Editing an antibody Fv against dihydroneopterin aldolase

The target was dihydroneopterin aldolase from an unclassified member of the Sorangiineae, and the binder was an antibody Fv, made of a heavy-chain and a light-chain variable domain. All structures and outcomes here were computed, and none of these antibodies was made or measured in a laboratory.

Target sequence: MDERTTLADARQRLRHVFIRDLMVPCFIGVPAPEREQAQRLRINLDLAVREEPGPLADELHSVVDYEKIVKKTRACVRNAHVKLLETLAEQIMAICLEDARVHLARVRLEKLDVFPDSTAGIEIERHGAALGTPDLQRRAEPG

Starting design: VH: DVQLQESGPGLVKPSQSLSLTCTVTGYPFSPVYAWNWIRQFPGNELEWMGYISADGITFYNPSLKSRISITRDTSKNQFFLQLNPVTTEDTATYYCARSLLALPYFSYWGQGTLVTVSA VL: DIKMTQSPSLMSASPGEKVTMTCSASSSLEDIYWYQQKPRSSPKPWIYLTDSLSSGVPARFSGSGSGTSYSLTISSMEAEDAATYYCQQGERFPVTFGAGTKLEIK

Computed backbone of the complex, before any changes:
Amino acid sequence: MDERTTLADARQRLRHVFIRDLMVPCFIGVPAPEREQAQRLRINLDLAVREEPGPLADELHSVVDYEKIVKKTRACVRNAHVKLLETLAEQIMAICLEDARVHLARVRLEKLDVFPDSTAGIEIERHGAALGTPDLQRRAEPG
Amino acid sequence: DVQLQESGPGLVKPSQSLSLTCTVTGYPFSPVYAWNWIRQFPGNELEWMGYISADGITFYNPSLKSRISITRDTSKNQFFLQLNPVTTEDTATYYCARSLLALPYFSYWGQGTLVTVSA
Amino acid sequence: DIKMTQSPSLMSASPGEKVTMTCSASSSLEDIYWYQQKPRSSPKPWIYLTDSLSSGVPARFSGSGSGTSYSLTISSMEAEDAATYYCQQGERFPVTFGAGTKLEIK
Repeated sequence: MDERTTLADARQRLRHVFIRDLMVPCFIGVPAPEREQAQRLRINLDLAVREEPGPLADELHSVVDYEKIVKKTRACVRNAHVKLLETLAEQIMAICLEDARVHLARVRLEKLDVFPDSTAGIEIERHGAALGTPDLQRRAEPG
Repeated sequence: DVQLQESGPGLVKPSQSLSLTCTVTGYPFSPVYAWNWIRQFPGNELEWMGYISADGITFYNPSLKSRISITRDTSKNQFFLQLNPVTTEDTATYYCARSLLALPYFSYWGQGTLVTVSA
Repeated sequence: DIKMTQSPSLMSASPGEKVTMTCSASSSLEDIYWYQQKPRSSPKPWIYLTDSLSSGVPARFSGSGSGTSYSLTISSMEAEDAATYYCQQGERFPVTFGAGTKLEIK
């Protein structure tokens, strides 16, 4: 884990929201005429989320909705019309950053069936809107 | 905020070319998005026409494949529709819309522009 | 192409009534999408992935279904809900829409 980035941090008022080991079938990187089985894709998402000032209200709108993120992520992999795992990771990143409260997100995608004795994958990390920077990309809309 | 706006001639003669521009505000700098054209006929039927990605990859409705071209100019935050040749059956309101490449849910739409194809 | 068939094409409801409209697909799908359109306006994203409300959509709306049969329900009709509703699939290209259900207030 890179020490430059803190996910949960009381001083910055960051809460860690995460999805561990989301398993989905994936056809990315497999030519369509030769497909026999979907590969297993393992997905790990980590979000550093800004806490609102004051006590947490017990209301769904007051927290980042990880169920929506999981649902959109599964649909994104299922519907993938892209050739590269890197491109898929960026689409999942866009989903993670939709809520303006997400300060930082990390997306890790692992293909489990490419090699019999190893795992291949990608991990990316992106900041949401920085302090004092206009957030031109932080609309809460999956594309 | 992402906003989309269509522009172009409202009247086109049969057998000529229809050309429209979609101007995007709010940076479309990520290759994760698909930039779509969708049209709505006078009877209110919607037809997805195709998309282009920021990297220039296109996908077209097979019903239009011989007539449609979608291009983009990333330096101007614009993408373009050409439909050639047109007939009166191409009279419709034309929308541009954004989606993710893998999630074709159209979360942003332009206001639409009516194009009438008439002699 | 996957054909999306909406029923009814036209319906009316009084304020407070429960409204249900349907969308059927010619092949089995995992999810569909719904849009609301009012006259002289572009379609608005309404329900995504079958049952998830888009931002700003009132809680009286819900979506359900699976396979080839899907529905949109309004638990208690309000005058502002009068509009045309379109279903859409994007799982298989080309993307296709239903013909719409026009909902009027009585």

Residues are numbered sequentially along each chain, without an antibody numbering scheme. Antibody residues are labelled heavy-chain or light-chain, and all others belong to the target.

The starting design sat across two helical stretches of the target and the loop between them. On one stretch, heavy-chain V32 in CDR-H1 packed against E90 and Q91, and heavy-chain L100 in CDR-H3 lay against I95. Heavy-chain V32 and A102 both made backbone hydrogen bonds to Q91. CDR-H3 also reached the other stretch, where heavy-chain A102 touched C76 and heavy-chain L103 touched A75.

The light chain faced the basic residues of that second stretch. In CDR-L1, light-chain E30 rested on R78 and light-chain D31 formed a salt bridge with it. Light-chain Y48 lay against K72, light-chain L49 covered K71, K72 and A75, and light-chain D51 and S52 held K71 by a salt bridge and a hydrogen bond. Light-chain F93 in CDR-L3 met the loop at H81. Each variant was built on the running best, which at first was this design.

Variant 1. Heavy-chain Y27->R with heavy-chain L100->I scored below the starting design. The tyrosine, in CDR-H1, had no stable contact, and the arginine only grazed L97 and A129. At heavy-chain position 100, leucine had packed against I95, whereas isoleucine met Q91. The pose moved, bringing heavy-chain Y33 onto A94 and taking heavy-chain L103 off A75. Isoleucine branches closer to the backbone than leucine and may have fitted the hydrophobic patch less well, though the two edits were not separated.

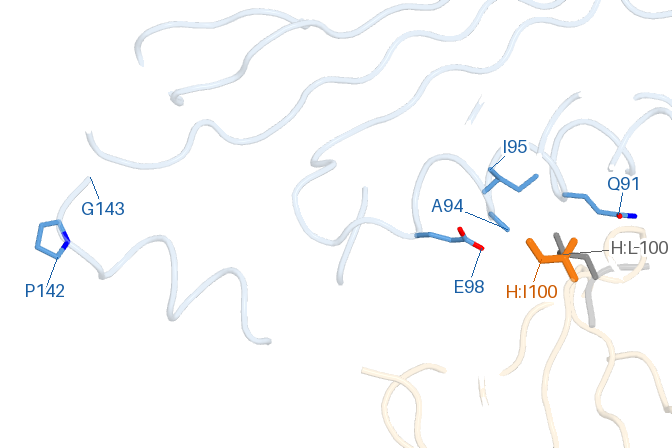
Heavy-chain L100->I near Q91, A94, I95 and E98, with the old side chain gray, the new one orange and target residues blue, as in all the close-ups. Dashes in these pictures mark polar contacts in a single prediction; the text goes by what most predictions agree on, which may be fewer bonds.

Variant 2. With heavy-chain L101->Q and heavy-chain Y105->H, both in CDR-H3, predicted binding was essentially unchanged. The leucine had only brushed H81, V82 and Q91, and the glutamine brushed Q91 alone. The histidine, unlike the tyrosine, reached the target's C-terminal G143 and hydrogen-bonded to its backbone. Light-chain E91 gained a salt bridge with R78, while heavy-chain L103 left A75. The new polar contacts brought no net gain, and the starting design was retained.

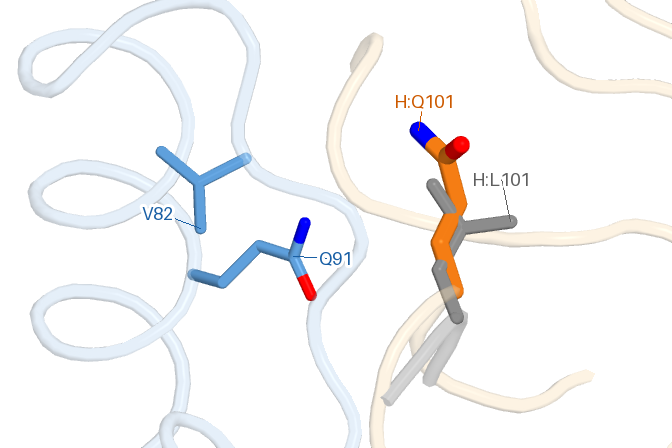
Heavy-chain L101->Q beside V82 and Q91.

Variant 3. Heavy-chain F29->D together with light-chain L49->W was strongly disfavored by the calculation. No reliable pose emerged, so new contacts could not be assigned. The phenylalanine, in CDR-H1, had not engaged the target. The leucine, in CDR-L2, had been fitted against K71, K72 and A75, with a backbone hydrogen bond to K71. A bulky indole could have crowded that helix face, although the aspartate may also have contributed.

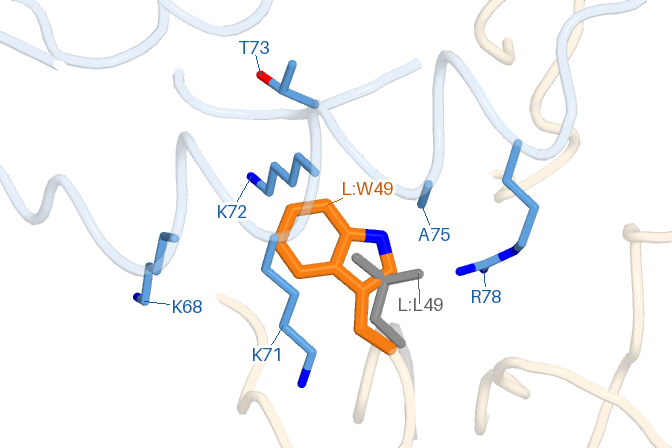
Light-chain L49->W laid onto the earlier design's pose, with K71, K72, A75 and neighboring target residues.

Variant 4. Heavy-chain S107->A and light-chain F93->L left predicted affinity about where it had been. The serine, in CDR-H3, had no lasting contact, while the alanine touched E141 near the target's C-terminus. The leucine gave up the phenylalanine's packing against H81, and heavy-chain L103 again lost A75. Either the ring's contact was worth little or the changes offset each other. Neither edit was kept.

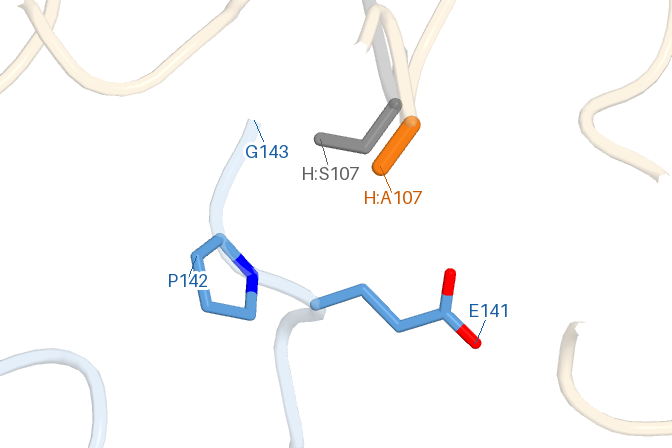
Heavy-chain S107->A next to E141, P142 and G143.

Variant 5. Heavy-chain Y27->D plus heavy-chain L101->M scored level with the starting design and was set aside. Neither tyrosine nor aspartate at heavy-chain position 27 held on to the target. The methionine just reached Q91, as the glutamine had in variant 2, and the contact between heavy-chain L103 and A75 was lost. In this pose, heavy-chain position 101 seemed too lightly engaged to distinguish polar from hydrophobic side chains.

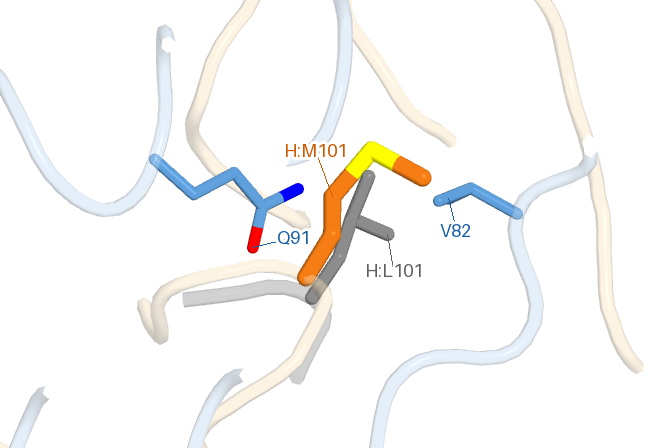
Heavy-chain L101->M with V82 and Q91.

Variant 6. Predicted affinity fell steeply with heavy-chain Y33->H and light-chain D31->Q. The complex could no longer be modelled with confidence. The tyrosine, in CDR-H1, had been in marginal contact with A94, and the aspartate had paired with R78. Glutamine can hydrogen-bond but has no charge to offer an arginine, so losing the salt bridge was a plausible cause. The smaller histidine might also have unsettled its own loop.

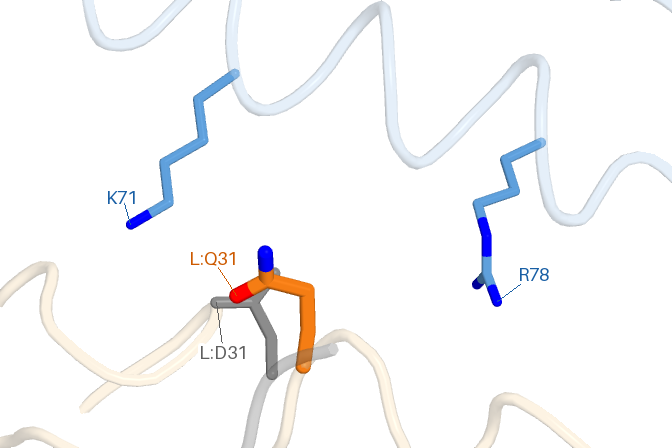
Light-chain D31->Q near K71 and R78.

Variant 7. The single edit heavy-chain R98->Q made no appreciable difference to predicted binding. Neither side chain, at the base of CDR-H3, kept a steady contact with the target. The pose shifted, but the positive charge appeared dispensable. The starting design remained the running best.

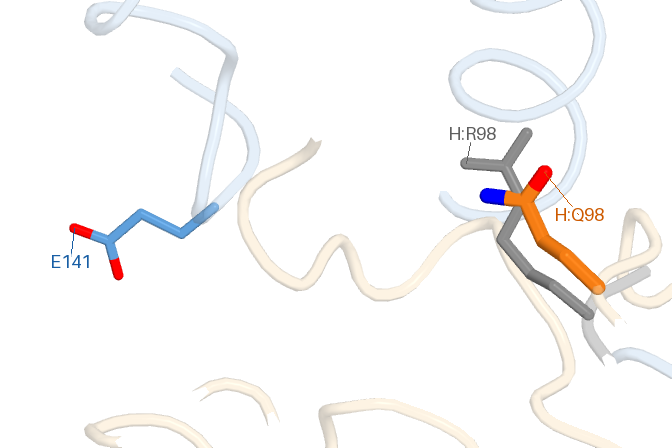
Heavy-chain R98->Q with E141.

Variant 8. Heavy-chain S107->E with light-chain E30->P was favored by the calculation. The serine had been out of contact, and the glutamate lay close to E98, a pairing of like charges that would not be expected to help. The proline packed against R78, as the glutamate it replaced had done. In the shifted pose, light-chain E91 formed a salt bridge with R78, and heavy-chain L103 left A75. Both changes had also occurred in variant 2 without benefit, so they did not explain the gain. Proline may have stiffened CDR-L1, and extra negative charge may have suited the target's lysines, but neither edit was tried alone. Both entered the running best.

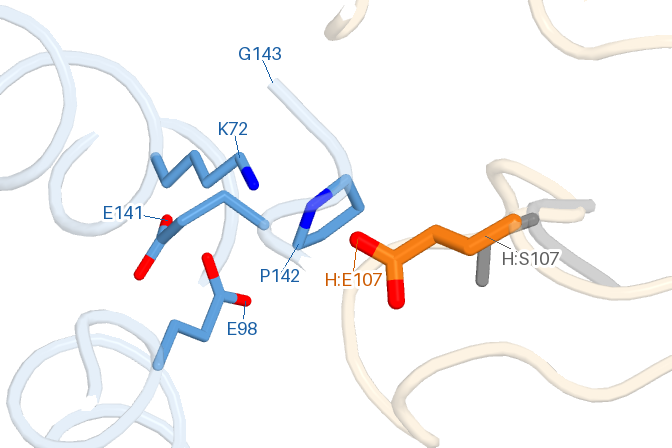
Heavy-chain S107->E with K72, E98 and the C-terminal E141, P142 and G143.

Variant 9. Predicted binding was reduced by heavy-chain R98->Y and light-chain S52->W. Heavy-chain position 98 stayed clear of the target. In CDR-L2, the serine's hydrogen bond to K71 gave way to tryptophan packing across D65, E67, K68 and K71. Light-chain D31 also gained a salt bridge with K71, and light-chain Y48 a hydrogen bond to K68. The broader contact did not pay off, perhaps because covering charged groups with an indole costs them their hydration. An indirect effect of the new tyrosine remained possible.

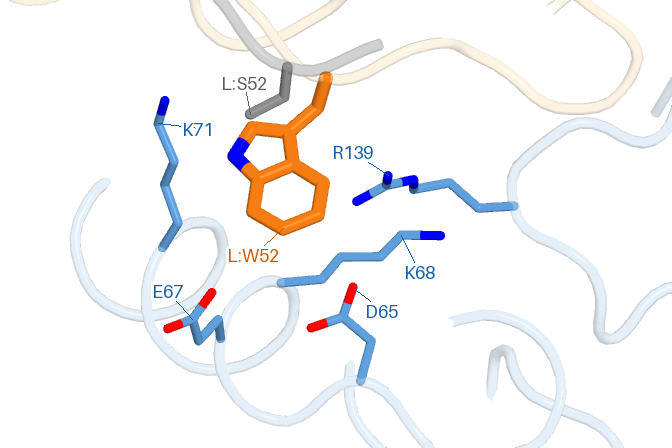
Light-chain S52->W among D65, E67, K68, K71 and R139.

Variant 10. Heavy-chain F29->N, made alone, scored above the running best and was carried forward. Neither phenylalanine nor asparagine had a stable target contact. The pose shifted, however, and heavy-chain Y51 came to pack against H81 and hydrogen-bond to it. The benefit was presumably indirect, perhaps through a change in the shape of CDR-H1. It also showed that the phenylalanine was not needed, although asparagine could not stand in for the charged aspartate of variant 3.

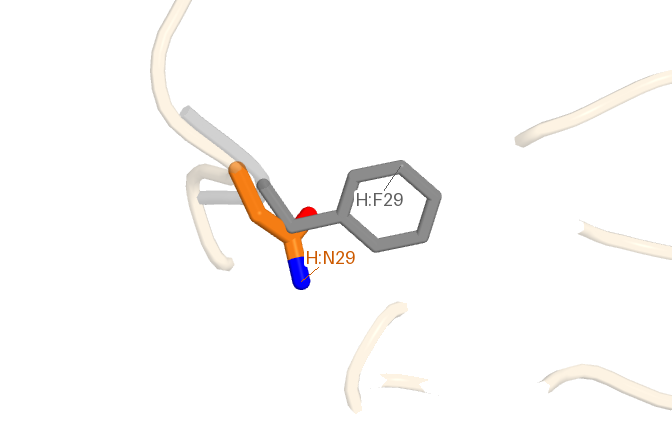
Heavy-chain F29->N, with no target residue close enough to be drawn.

Variant 11. With light-chain L49->K, predicted affinity fell sharply. No trustworthy pose was found. The leucine had rested against A75 and the side chains of K71 and K72, so a lysine would have brought positive charge into an already positive patch. This edit was isolated, and together with variant 3 it suggested that the site preferred a moderately sized, uncharged hydrophobic residue.

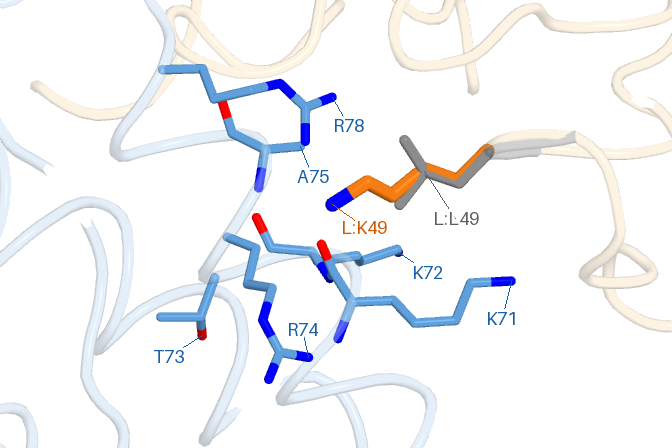
Light-chain L49->K laid onto the earlier design's pose, near K71, K72, R74, A75 and R78.

Variant 12. Predicted binding was improved by heavy-chain V32->A with light-chain E91->H. The valine had by now been lying against E90 and A94. The smaller alanine met E90 and Q91 and kept the backbone hydrogen bond to Q91. In CDR-L3, the histidine exchanged the glutamate's salt bridge with R78 for a hydrogen bond to N79 and a backbone hydrogen bond to H81. As the pose shifted, heavy-chain Y51 and F59 let go of H81, which instead packed against heavy-chain P104 and gained a backbone hydrogen bond with light-chain G90. Heavy-chain L103 returned to A75. A closer fit around the target's loop may have outweighed the lost ion pair, though the credit could not be divided. Both edits joined the running best.

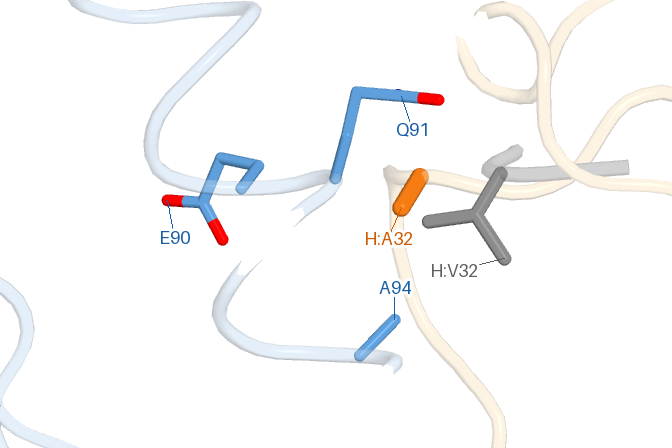
Heavy-chain V32->A against E90, Q91 and A94.

Variant 13. Light-chain F93->Y was neither favored nor disfavored by the calculation. Both rings packed against H81, and the added hydroxyl made no new bond. Together with the leucine of variant 4, this suggested a tolerant position. The phenylalanine stayed.

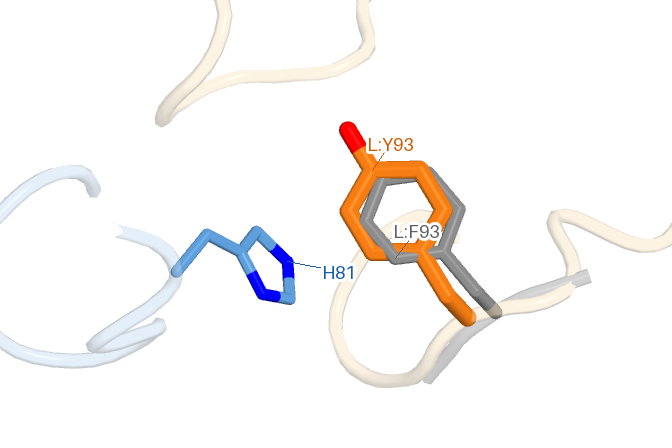
Light-chain F93->Y beside H81.

Variant 14. Heavy-chain L101->N with light-chain Y48->E scored far below the running best. The leucine had by this stage settled against V82, with a backbone hydrogen bond to Q91, whereas the asparagine only skimmed Q91. The glutamate, a framework residue, kept the tyrosine's packing against K68 and K72 and added salt bridges to both. The pose moved, and heavy-chain A102 gained packing with N79, heavy-chain L103 with C76, and light-chain L53 a backbone hydrogen bond to K68. However, heavy-chain A32 lost its hydrogen bond to Q91, heavy-chain A102 its packing there, and heavy-chain P104 its contact with H81. The salt bridges apparently could not make up for the looser hold on Q91 and the loop. Since heavy-chain position 101 had accepted glutamine and methionine in the earlier pose, it had either become more demanding or the tyrosine's loss was responsible.

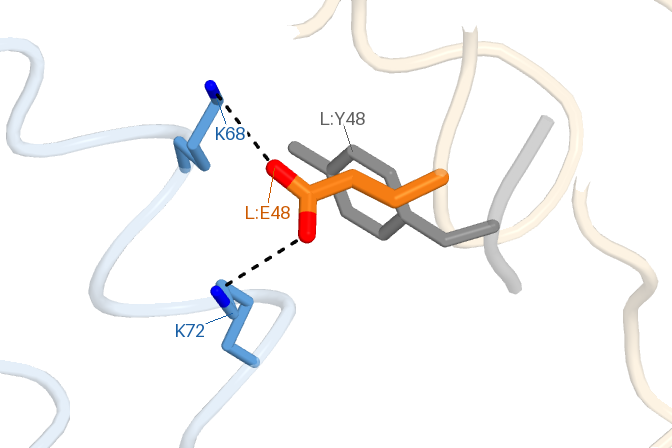
Light-chain Y48->E with K68 and K72.

The best design overall was variant 12, which carried heavy-chain F29->N, V32->A and S107->E and light-chain E30->P and E91->H. Its predicted binding was far better than that of the starting design, and its interface was modelled with confidence. In that model, heavy-chain E107 formed a salt bridge with K72 while remaining close to E98.

Final design: VH: DVQLQESGPGLVKPSQSLSLTCTVTGYPNSPAYAWNWIRQFPGNELEWMGYISADGITFYNPSLKSRISITRDTSKNQFFLQLNPVTTEDTATYYCARSLLALPYFEYWGQGTLVTVSA VL: DIKMTQSPSLMSASPGEKVTMTCSASSSLPDIYWYQQKPRSSPKPWIYLTDSLSSGVPARFSGSGSGTSYSLTISSMEAEDAATYYCQQGHRFPVTFGAGTKLEIK

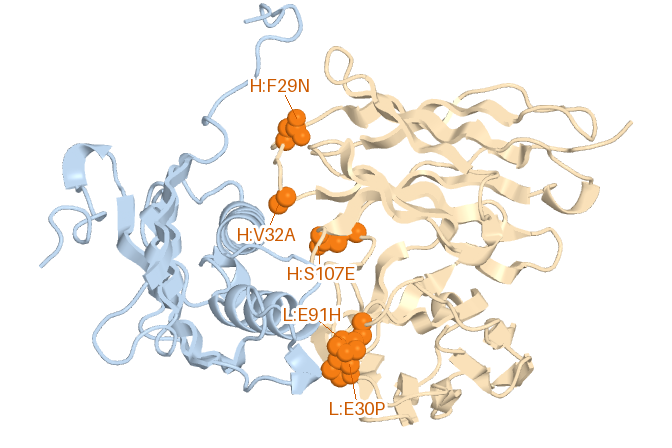
The whole final complex, with the target pale blue, the binder pale orange and the side chains that differ from the start shown as orange spheres.

On the target's basic helix, the predictions favored a hydrophobic core with charged and polar partners around it. Light-chain L49 and heavy-chain L103 covered K72 and A75, with light-chain Y48 against K68 and K72. Acidic light-chain D31 and D51 paired with R78 and K71, supported by light-chain P30 and the small hydroxyl of light-chain S52. On the other helix, the favored arrangement had alanines at heavy-chain positions 32 and 102 and backbone hydrogen bonds to Q91, with heavy-chain Y33 on A94 and heavy-chain L100 on I95. The loop between the helices was held by heavy-chain L101 on V82, heavy-chain P104 on H81, and hydrogen bonds from light-chain G90 and H91.

The clearest thing to avoid was positive charge at light-chain position 49. Evidence from paired edits also argued against tryptophan at light-chain positions 49 and 52, against neutralizing light-chain D31, and against trading the hold on Q91 and H81 for extra salt bridges.